Shaping a nanobody against Macrococcus acylphosphatase

A tyrosine on one of the target's strands lies at the centre of this site, with a pair of acidic loop residues to one side and basic side chains along the neighbouring strands. The target is acylphosphatase from Macrococcus, and the binder is a nanobody. Every structure and binding outcome here was computed, and none was measured.

Target sequence: MITEHIRVYGRVQGVGFRNATAKLASKFKVTGTVQNVDDFVEVFISGEYDEVKAFSDKVIKGPAPFSKVISYEIKEISFRDFKQFKQI

Starting nanobody: QVQLQESGGGLVQPGGSLRLSCAASGSTSSINYRGWYRQAPGKQRELVAAIFSNGAILYADSVKGRFTISRDNAKNTVYLQMNSLKPEDTAVYYCTAWIDVESPRYWGQGTQVTVSS

The predicted pose of the binder on its target:
Amino acid sequence: MITEHIRVYGRVQGVGFRNATAKLASKFKVTGTVQNVDDFVEVFISGEYDEVKAFSDKVIKGPAPFSKVISYEIKEISFRDFKQFKQI
Amino acid sequence: QVQLQESGGGLVQPGGSLRLSCAASGSTSSINYRGWYRQAPGKQRELVAAIFSNGAILYADSVKGRFTISRDNAKNTVYLQMNSLKPEDTAVYYCTAWIDVESPRYWGQGTQVTVSS
Repeated sequence: MITEHIRVYGRVQGVGFRNATAKLASKFKVTGTVQNVDDFVEVFISGEYDEVKAFSDKVIKGPAPFSKVISYEIKEISFRDFKQFKQI
Repeated sequence: QVQLQESGGGLVQPGGSLRLSCAASGSTSSINYRGWYRQAPGKQRELVAAIFSNGAILYADSVKGRFTISRDNAKNTVYLQMNSLKPEDTAVYYCTAWIDVESPRYWGQGTQVTVSS
């Protein structure tokens, strides 16, 4: 079990990014959060390594059709236990 | 640690120009994000422009076409060229930087820009 802490920048706020991310999360065995923060979207993804990596690869490509990710940062951190994947 | 120092603020008439500078010192080779925020009295701090280590640039819609962010890596300095200034650009301008998602965001002390006749 791992947790990834992600920040995505670009046309990522006000374009359905959080909603699309949360809907996409239902296709993976992951928990976590997605939130608008400052000029980025912050994502925490917890789960088994392969599930987390597969989901985060889709997140950084921009899961919403009108989103555009121009840069991102990912770091693996100590596992955080979330009950579900939640848009906040 | 990273220390940030802004300069170049001042009083300017509408339609005028200013160039802000943000010099960074300390552990600057690890910085992935350099940017400018502003805060007008009674308003929330808002993004103006950012430049990433990969060369990507982000502008707030309110400044596109008027402001240009650039950098000089040899001097560890980012610049904000502000043209066609308007009274609504009046604010304290803060430069910001950060290394990674787990480090704190670094802020300068701010430089005042006042656009008034």

Numbering runs sequentially along each chain, without an antibody scheme. Each variant was compared with the template, the best design up to that point.

The first variant put isoleucine in place of the binder's Leu58, in CDR2, and methionine in place of Trp98, in CDR3. The leucine had rested on the target's Gly10 and Ile70, the tryptophan on its Arg7, Tyr9 and Phe40. Predicted binding was much stronger, and this became the template. Ile58 now met Tyr9 and Ile70, Met98 kept Tyr9 and Phe40, and the backbone of the binder's Asp100 hydrogen-bonded to Arg7. A slimmer residue at 98 may have let the loop settle, though neither change was tested alone.

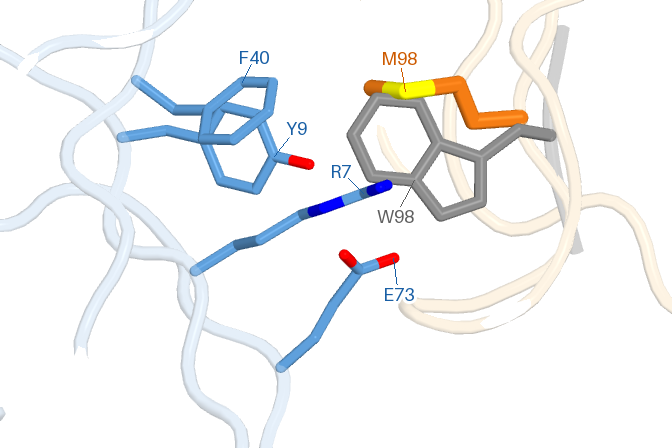
Methionine (orange) in place of Trp98 (gray), with the target's Arg7, Tyr9, Phe40 and Glu73 in blue. These views use one predicted model apiece and draw its polar contacts as dashes; a bond that most other predictions lack is treated as absent in the text.

Next came serine in place of both Tyr33, in CDR1, and Asp100, in CDR3. The tyrosine had lain against the target's Tyr9 and hydrogen-bonded to its Asp39, while the aspartate bonded to Arg7 and formed a salt bridge with Lys75. The modelled interaction got far weaker, with no reliable placement of the nanobody. Serine probably cannot span the gap the ring filled, but either change could be responsible.

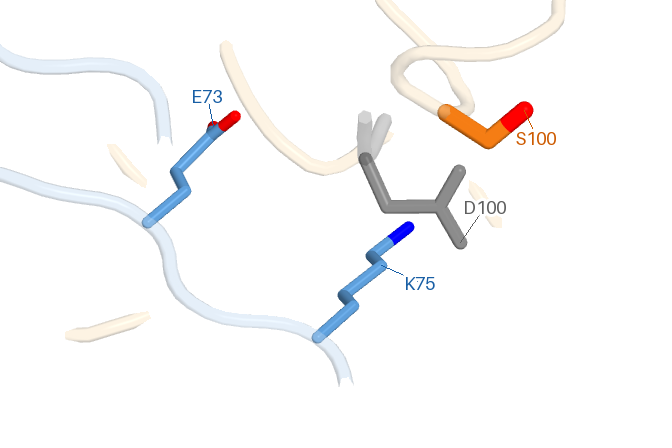
Serine in place of Asp100, near the target's Glu73 and Lys75.

Another variant had tyrosine in place of Met98 and tryptophan in place of Arg105, both in CDR3. The methionine had touched the target's Tyr9 and Phe40, and the arginine had formed salt bridges with its Asp38 and Asp39. The predicted effect was strongly negative, and the binding position became uncertain. Lost charge pairing and added bulk were both plausible causes.

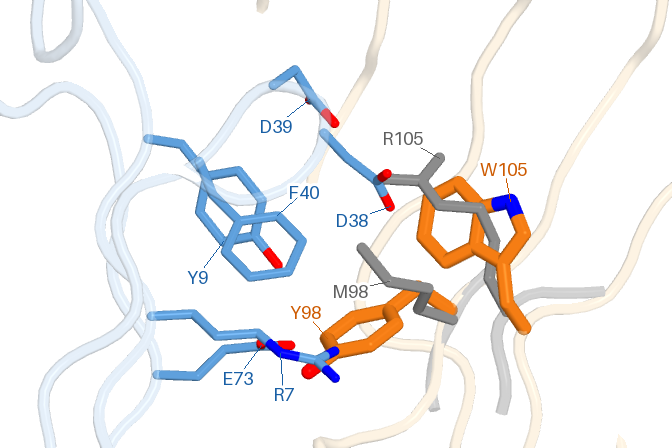
Tyrosine in place of Met98 and tryptophan in place of Arg105, laid onto the earlier pose, with the target's Tyr9, Asp38, Asp39 and Phe40.

Lysine in place of Arg105 then changed only the partner of those target aspartates. Predicted binding was far weaker, and no dependable complex emerged. Positive charge alone apparently did not suffice: arginine's broad guanidinium group can bond to neighbouring carboxylates in ways that lysine's amine cannot easily match.

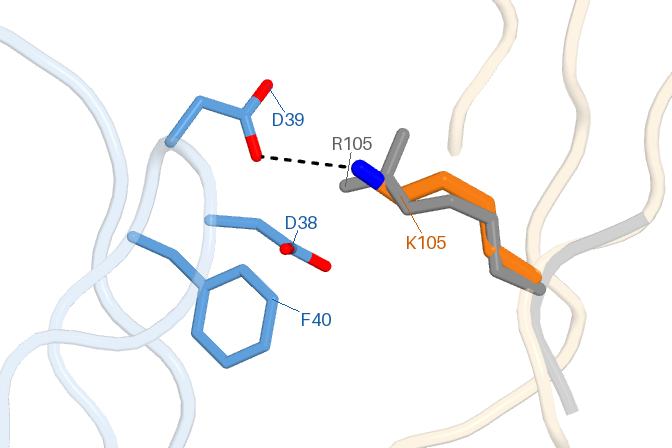
Lysine in place of Arg105, beside the target's Asp38, Asp39 and Phe40.

In CDR2, asparagine went in place of Phe52, whose ring had leaned on the target's Tyr9 and Ser71. This made the modelled interaction much weaker and left the pose unresolved. A small polar amide was probably a poor substitute for a flat, nonpolar cover over Tyr9.

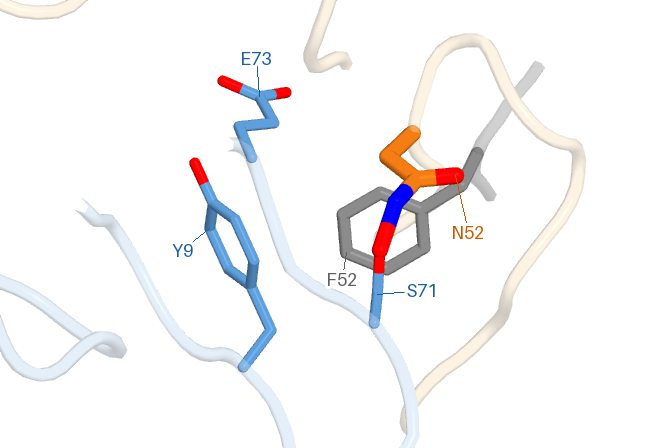
Asparagine in place of Phe52, with the target's Tyr9, Ser71 and Glu73.

Histidine in place of Tyr33 was paired with tyrosine in place of Arg105. Both original residues had bonded to the target's Asp39, with Tyr33 also touching Tyr9 and Arg105 reaching Asp38. The predicted effect was heavily negative, with no trustworthy arrangement of the chains. Histidine is shorter than tyrosine, and tyrosine lacks arginine's charge, so the hold on Asp39 may have suffered from both sides.

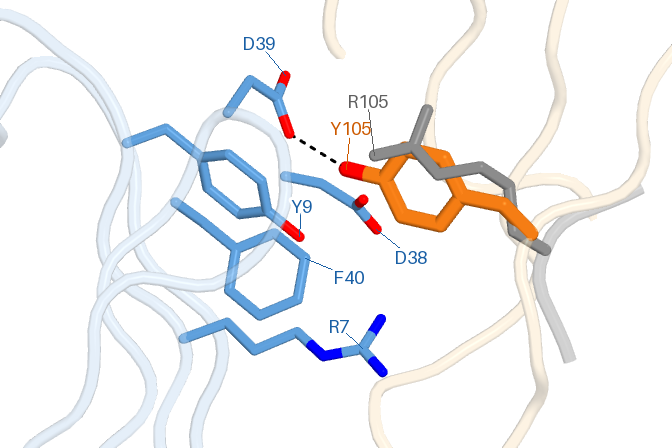
Tyrosine in place of Arg105, near the target's Tyr9, Asp38, Asp39 and Phe40.

The following variant carried arginine in place of Asn54, in CDR2, and serine in place of Glu102, in CDR3. The asparagine had only grazed the target's Ser71, while the glutamate had lain along Ile77 and formed a salt bridge with Lys75. Predicted binding was essentially unchanged, and the template stayed. Arg54 found no lasting partner, Ser102 hydrogen-bonded to Lys75, and the binder's Val101 reached Glu73. A small polar residue at 102 seemed tolerable, at least in this pairing.

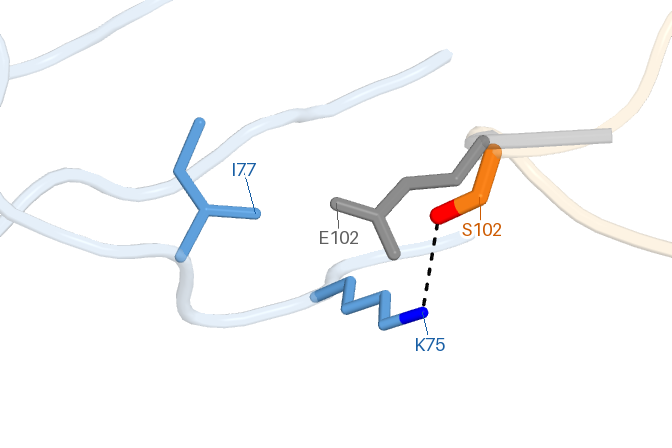
Serine in place of Glu102, with the target's Lys75 and Ile77.

Serine in place of Asn32, in CDR1, came with arginine in place of Val101, in CDR3. The asparagine had hydrogen-bonded to the target's Glu73. The valine had nestled among His5, Arg7 and Lys75, its backbone bonding to Arg7. The modelled interaction got much weaker, and the nanobody could not be placed with confidence. A long cation among basic residues was a likely problem, although the loss of Asn32 may also have mattered.

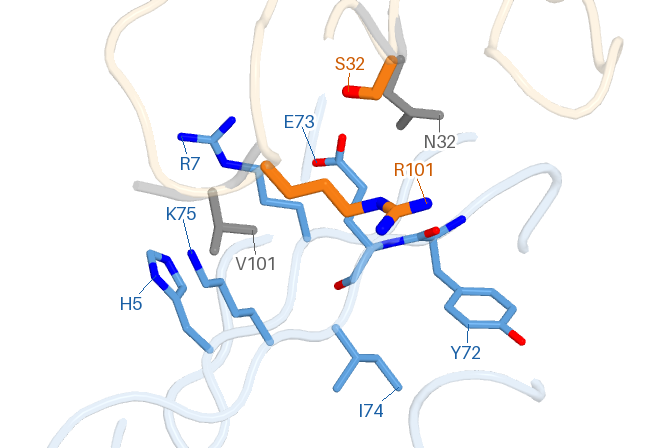
Arginine in place of Val101 and serine in place of Asn32, laid onto the earlier pose, with the target's His5, Arg7, Glu73 and Lys75.

Then came valine in place of Thr28, a CDR1 residue with no consistent target contact. Predicted binding was stronger, and this variant became the template. The valine also stayed clear of the target, but the binder's Asp61 gained a salt bridge with Arg11, and Val101 touched Glu73. Any benefit was presumably indirect, since the contacts did not show how it arose.

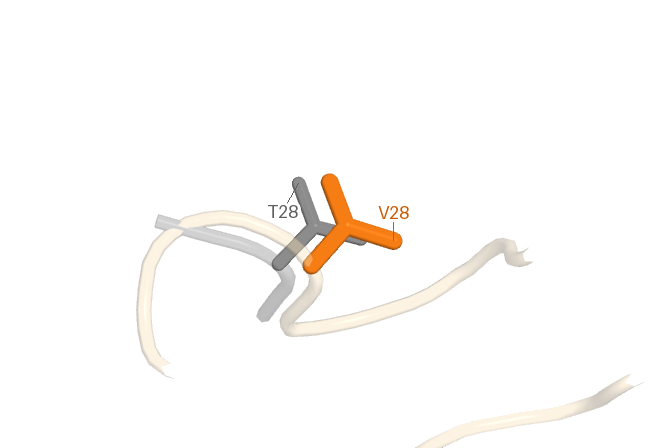
Valine in place of Thr28, with no target residue close enough to draw.

Leucine in place of Met98 revisited the contact with the target's Tyr9 and Phe40. The predicted effect was negative. Leucine kept both partners, but CDR2 made more contact with the target's Ile70, Ile58 lost Tyr9, and the bridge from Asp61 to Arg11 disappeared. Methionine's flexible, unbranched chain may have fitted here with less disturbance to the surrounding interface.

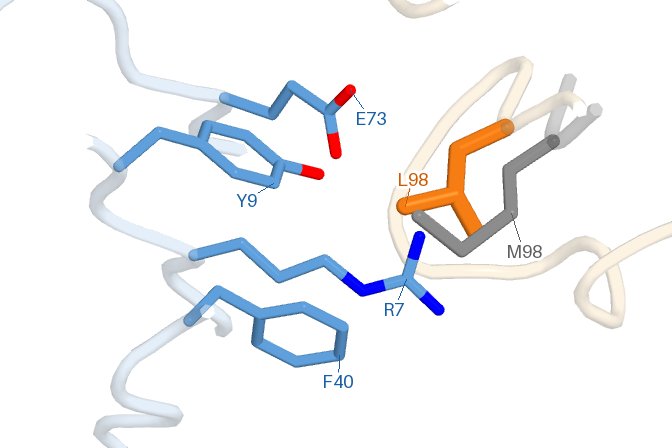
Leucine in place of Met98, with the target's Arg7, Tyr9, Phe40 and Glu73.

Methionine in place of Arg34, in CDR1, was combined with glycine in place of Asp100. The arginine had no regular target partner, and the aspartate now held the target's Arg7 only through its backbone. The modelled interaction got stronger, giving a new template. Met34 remained off the interface, and Gly100 kept the backbone bond. The binder's Ile58 gained Gly10, Val101 gained Ile6, and Glu102 left Lys75 to hydrogen-bond with His5, while the contacts near Arg11 were lost. Glycine may have eased CDR3 against the strand, but its share could not be separated from methionine's.

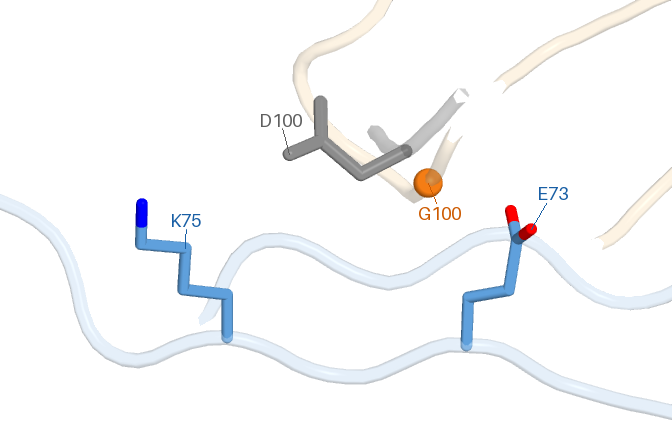
Glycine in place of Asp100, near the target's Glu73 and Lys75.

Leucine in place of Ile57, in CDR2, accompanied lysine in place of Arg105. The isoleucine had just brushed the target's Ile70, and the arginine still bridged Asp38 and Asp39. Predicted binding was far weaker, without a credible pose. Lysine alone had done the same earlier, making it the likelier cause.

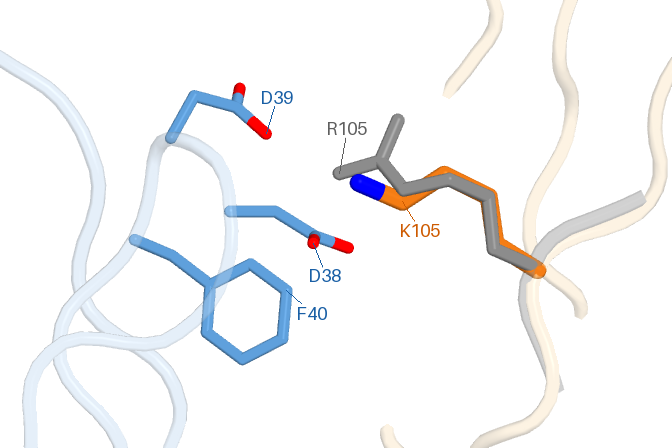
Lysine in place of Arg105, laid onto the earlier pose, with the target's Asp38, Asp39 and Phe40.

With methionine in place of Glu102, the change fell on the hydrogen-bond partner of the target's His5. The predicted effect was strongly negative. Methionine lay against Lys75 instead, and the binder's Val101 lost Ile6. Given the earlier serine result, the position seemed to need a polar group near the backbone or a carboxylate, and methionine offered neither.

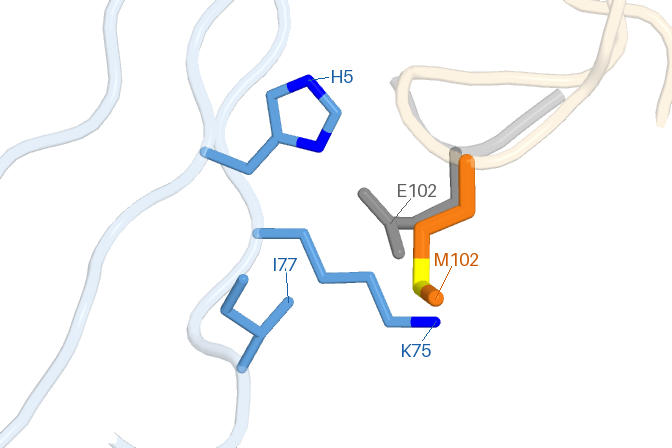
Methionine in place of Glu102, with the target's His5, Lys75 and Ile77.

Tyrosine in place of Ile58 arrived with phenylalanine in place of Met98. Both old residues had touched the target's Tyr9, with Ile58 also on Gly10 and Ile70, and Met98 on Phe40. The modelled interaction got far weaker. Tyr58 made no sustained contact, Phe98 traded Tyr9 for Arg7, and the binder's framework Tyr37 lost its packing and backbone bond with Asp39. The rings may have been too bulky to close around Tyr9.

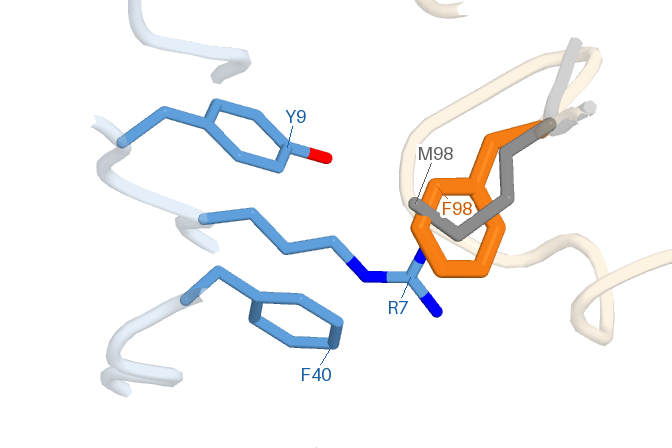
Phenylalanine in place of Met98, with the target's Arg7, Tyr9 and Phe40.

Tryptophan in place of Ile58 was tried with isoleucine in place of Val101. Ile58 had met the target's Tyr9, Gly10 and Ile70, and Val101 its His5, Ile6, Arg7, Glu73 and Lys75. Predicted binding was weaker. Ile101 kept those partners and added a backbone bond to Glu73, but Trp58 missed Tyr9. Hydrogen bonds from Tyr37 to the target's Asp39 backbone, Gly100 to Arg7 and Glu102 to His5 were lost. Extra bulk at either position may have shifted the nanobody.

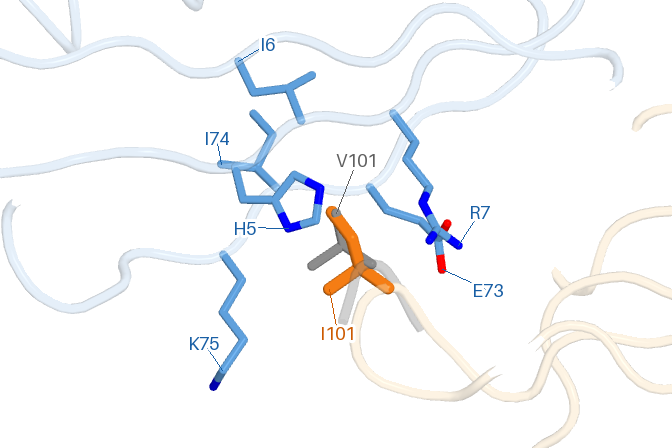
Isoleucine in place of Val101, among the target's His5, Ile6, Arg7, Glu73 and Lys75.

Tyrosine in place of Glu102 again replaced the residue bonded to the target's His5. The predicted effect was sharply negative. The ring rested on Lys75 and Ile77, and Val101 again lost Ile6. As with methionine, a large, mostly nonpolar side chain seemed to pull the loop away from His5.

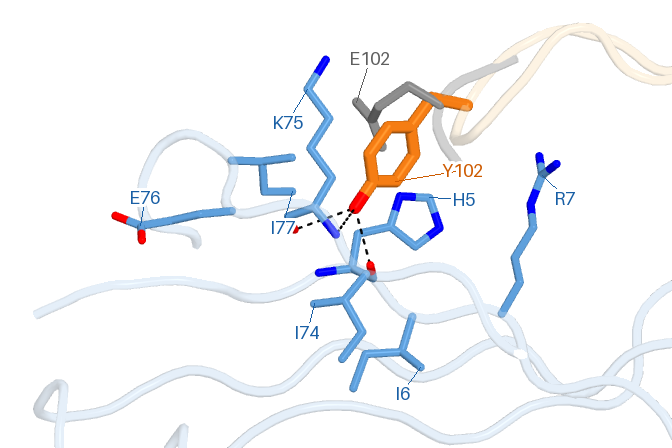
Tyrosine in place of Glu102, with the target's His5, Ile6, Lys75 and Ile77.

The best design overall therefore carried Val28, Met34, Ile58, Met98 and Gly100. Its predicted binding was much stronger than that of the starting nanobody, and its interface was modelled with confidence.

Final nanobody: QVQLQESGGGLVQPGGSLRLSCAASGSVSSINYMGWYRQAPGKQRELVAAIFSNGAIIYADSVKGRFTISRDNAKNTVYLQMNSLKPEDTAVYYCTAMIGVESPRYWGQGTQVTVSS

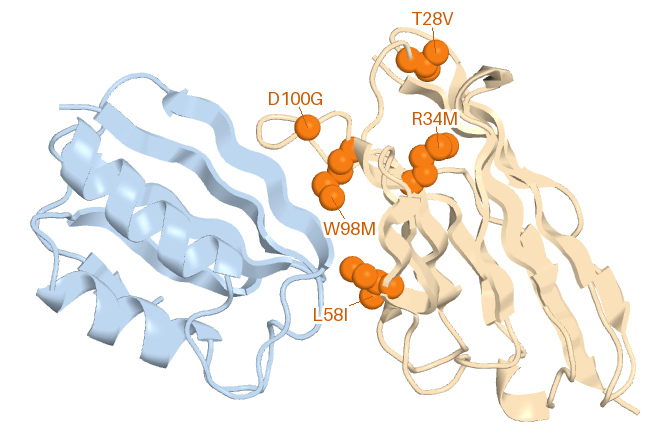
The final complex, with the target pale blue, the binder pale orange and the side chains that differ from the start as orange spheres.

Taken together, the predictions favored surrounding the target's Tyr9 with aromatic Tyr33 and Phe52 and aliphatic Ile58 and Met98. At the target's Asp38 and Asp39 they favored arginine at binder position 105, supported by hydrogen bonds from Tyr33 and Tyr37 to Asp39. Along the strand bearing His5 and Arg7, they favored a close CDR3 backbone, with glycine at 100, compact valine at 101 and glutamate at 102, where serine had seemed tolerable in an earlier template. The changes to avoid, by these predictions, were lysine at 105, a small polar residue at 52, leucine at 98 and bulky, mostly nonpolar residues at 102. New rings at 58 or 98, arginine at 101 and replacements for Tyr33 also looked unfavorable, though they were only tested alongside other changes.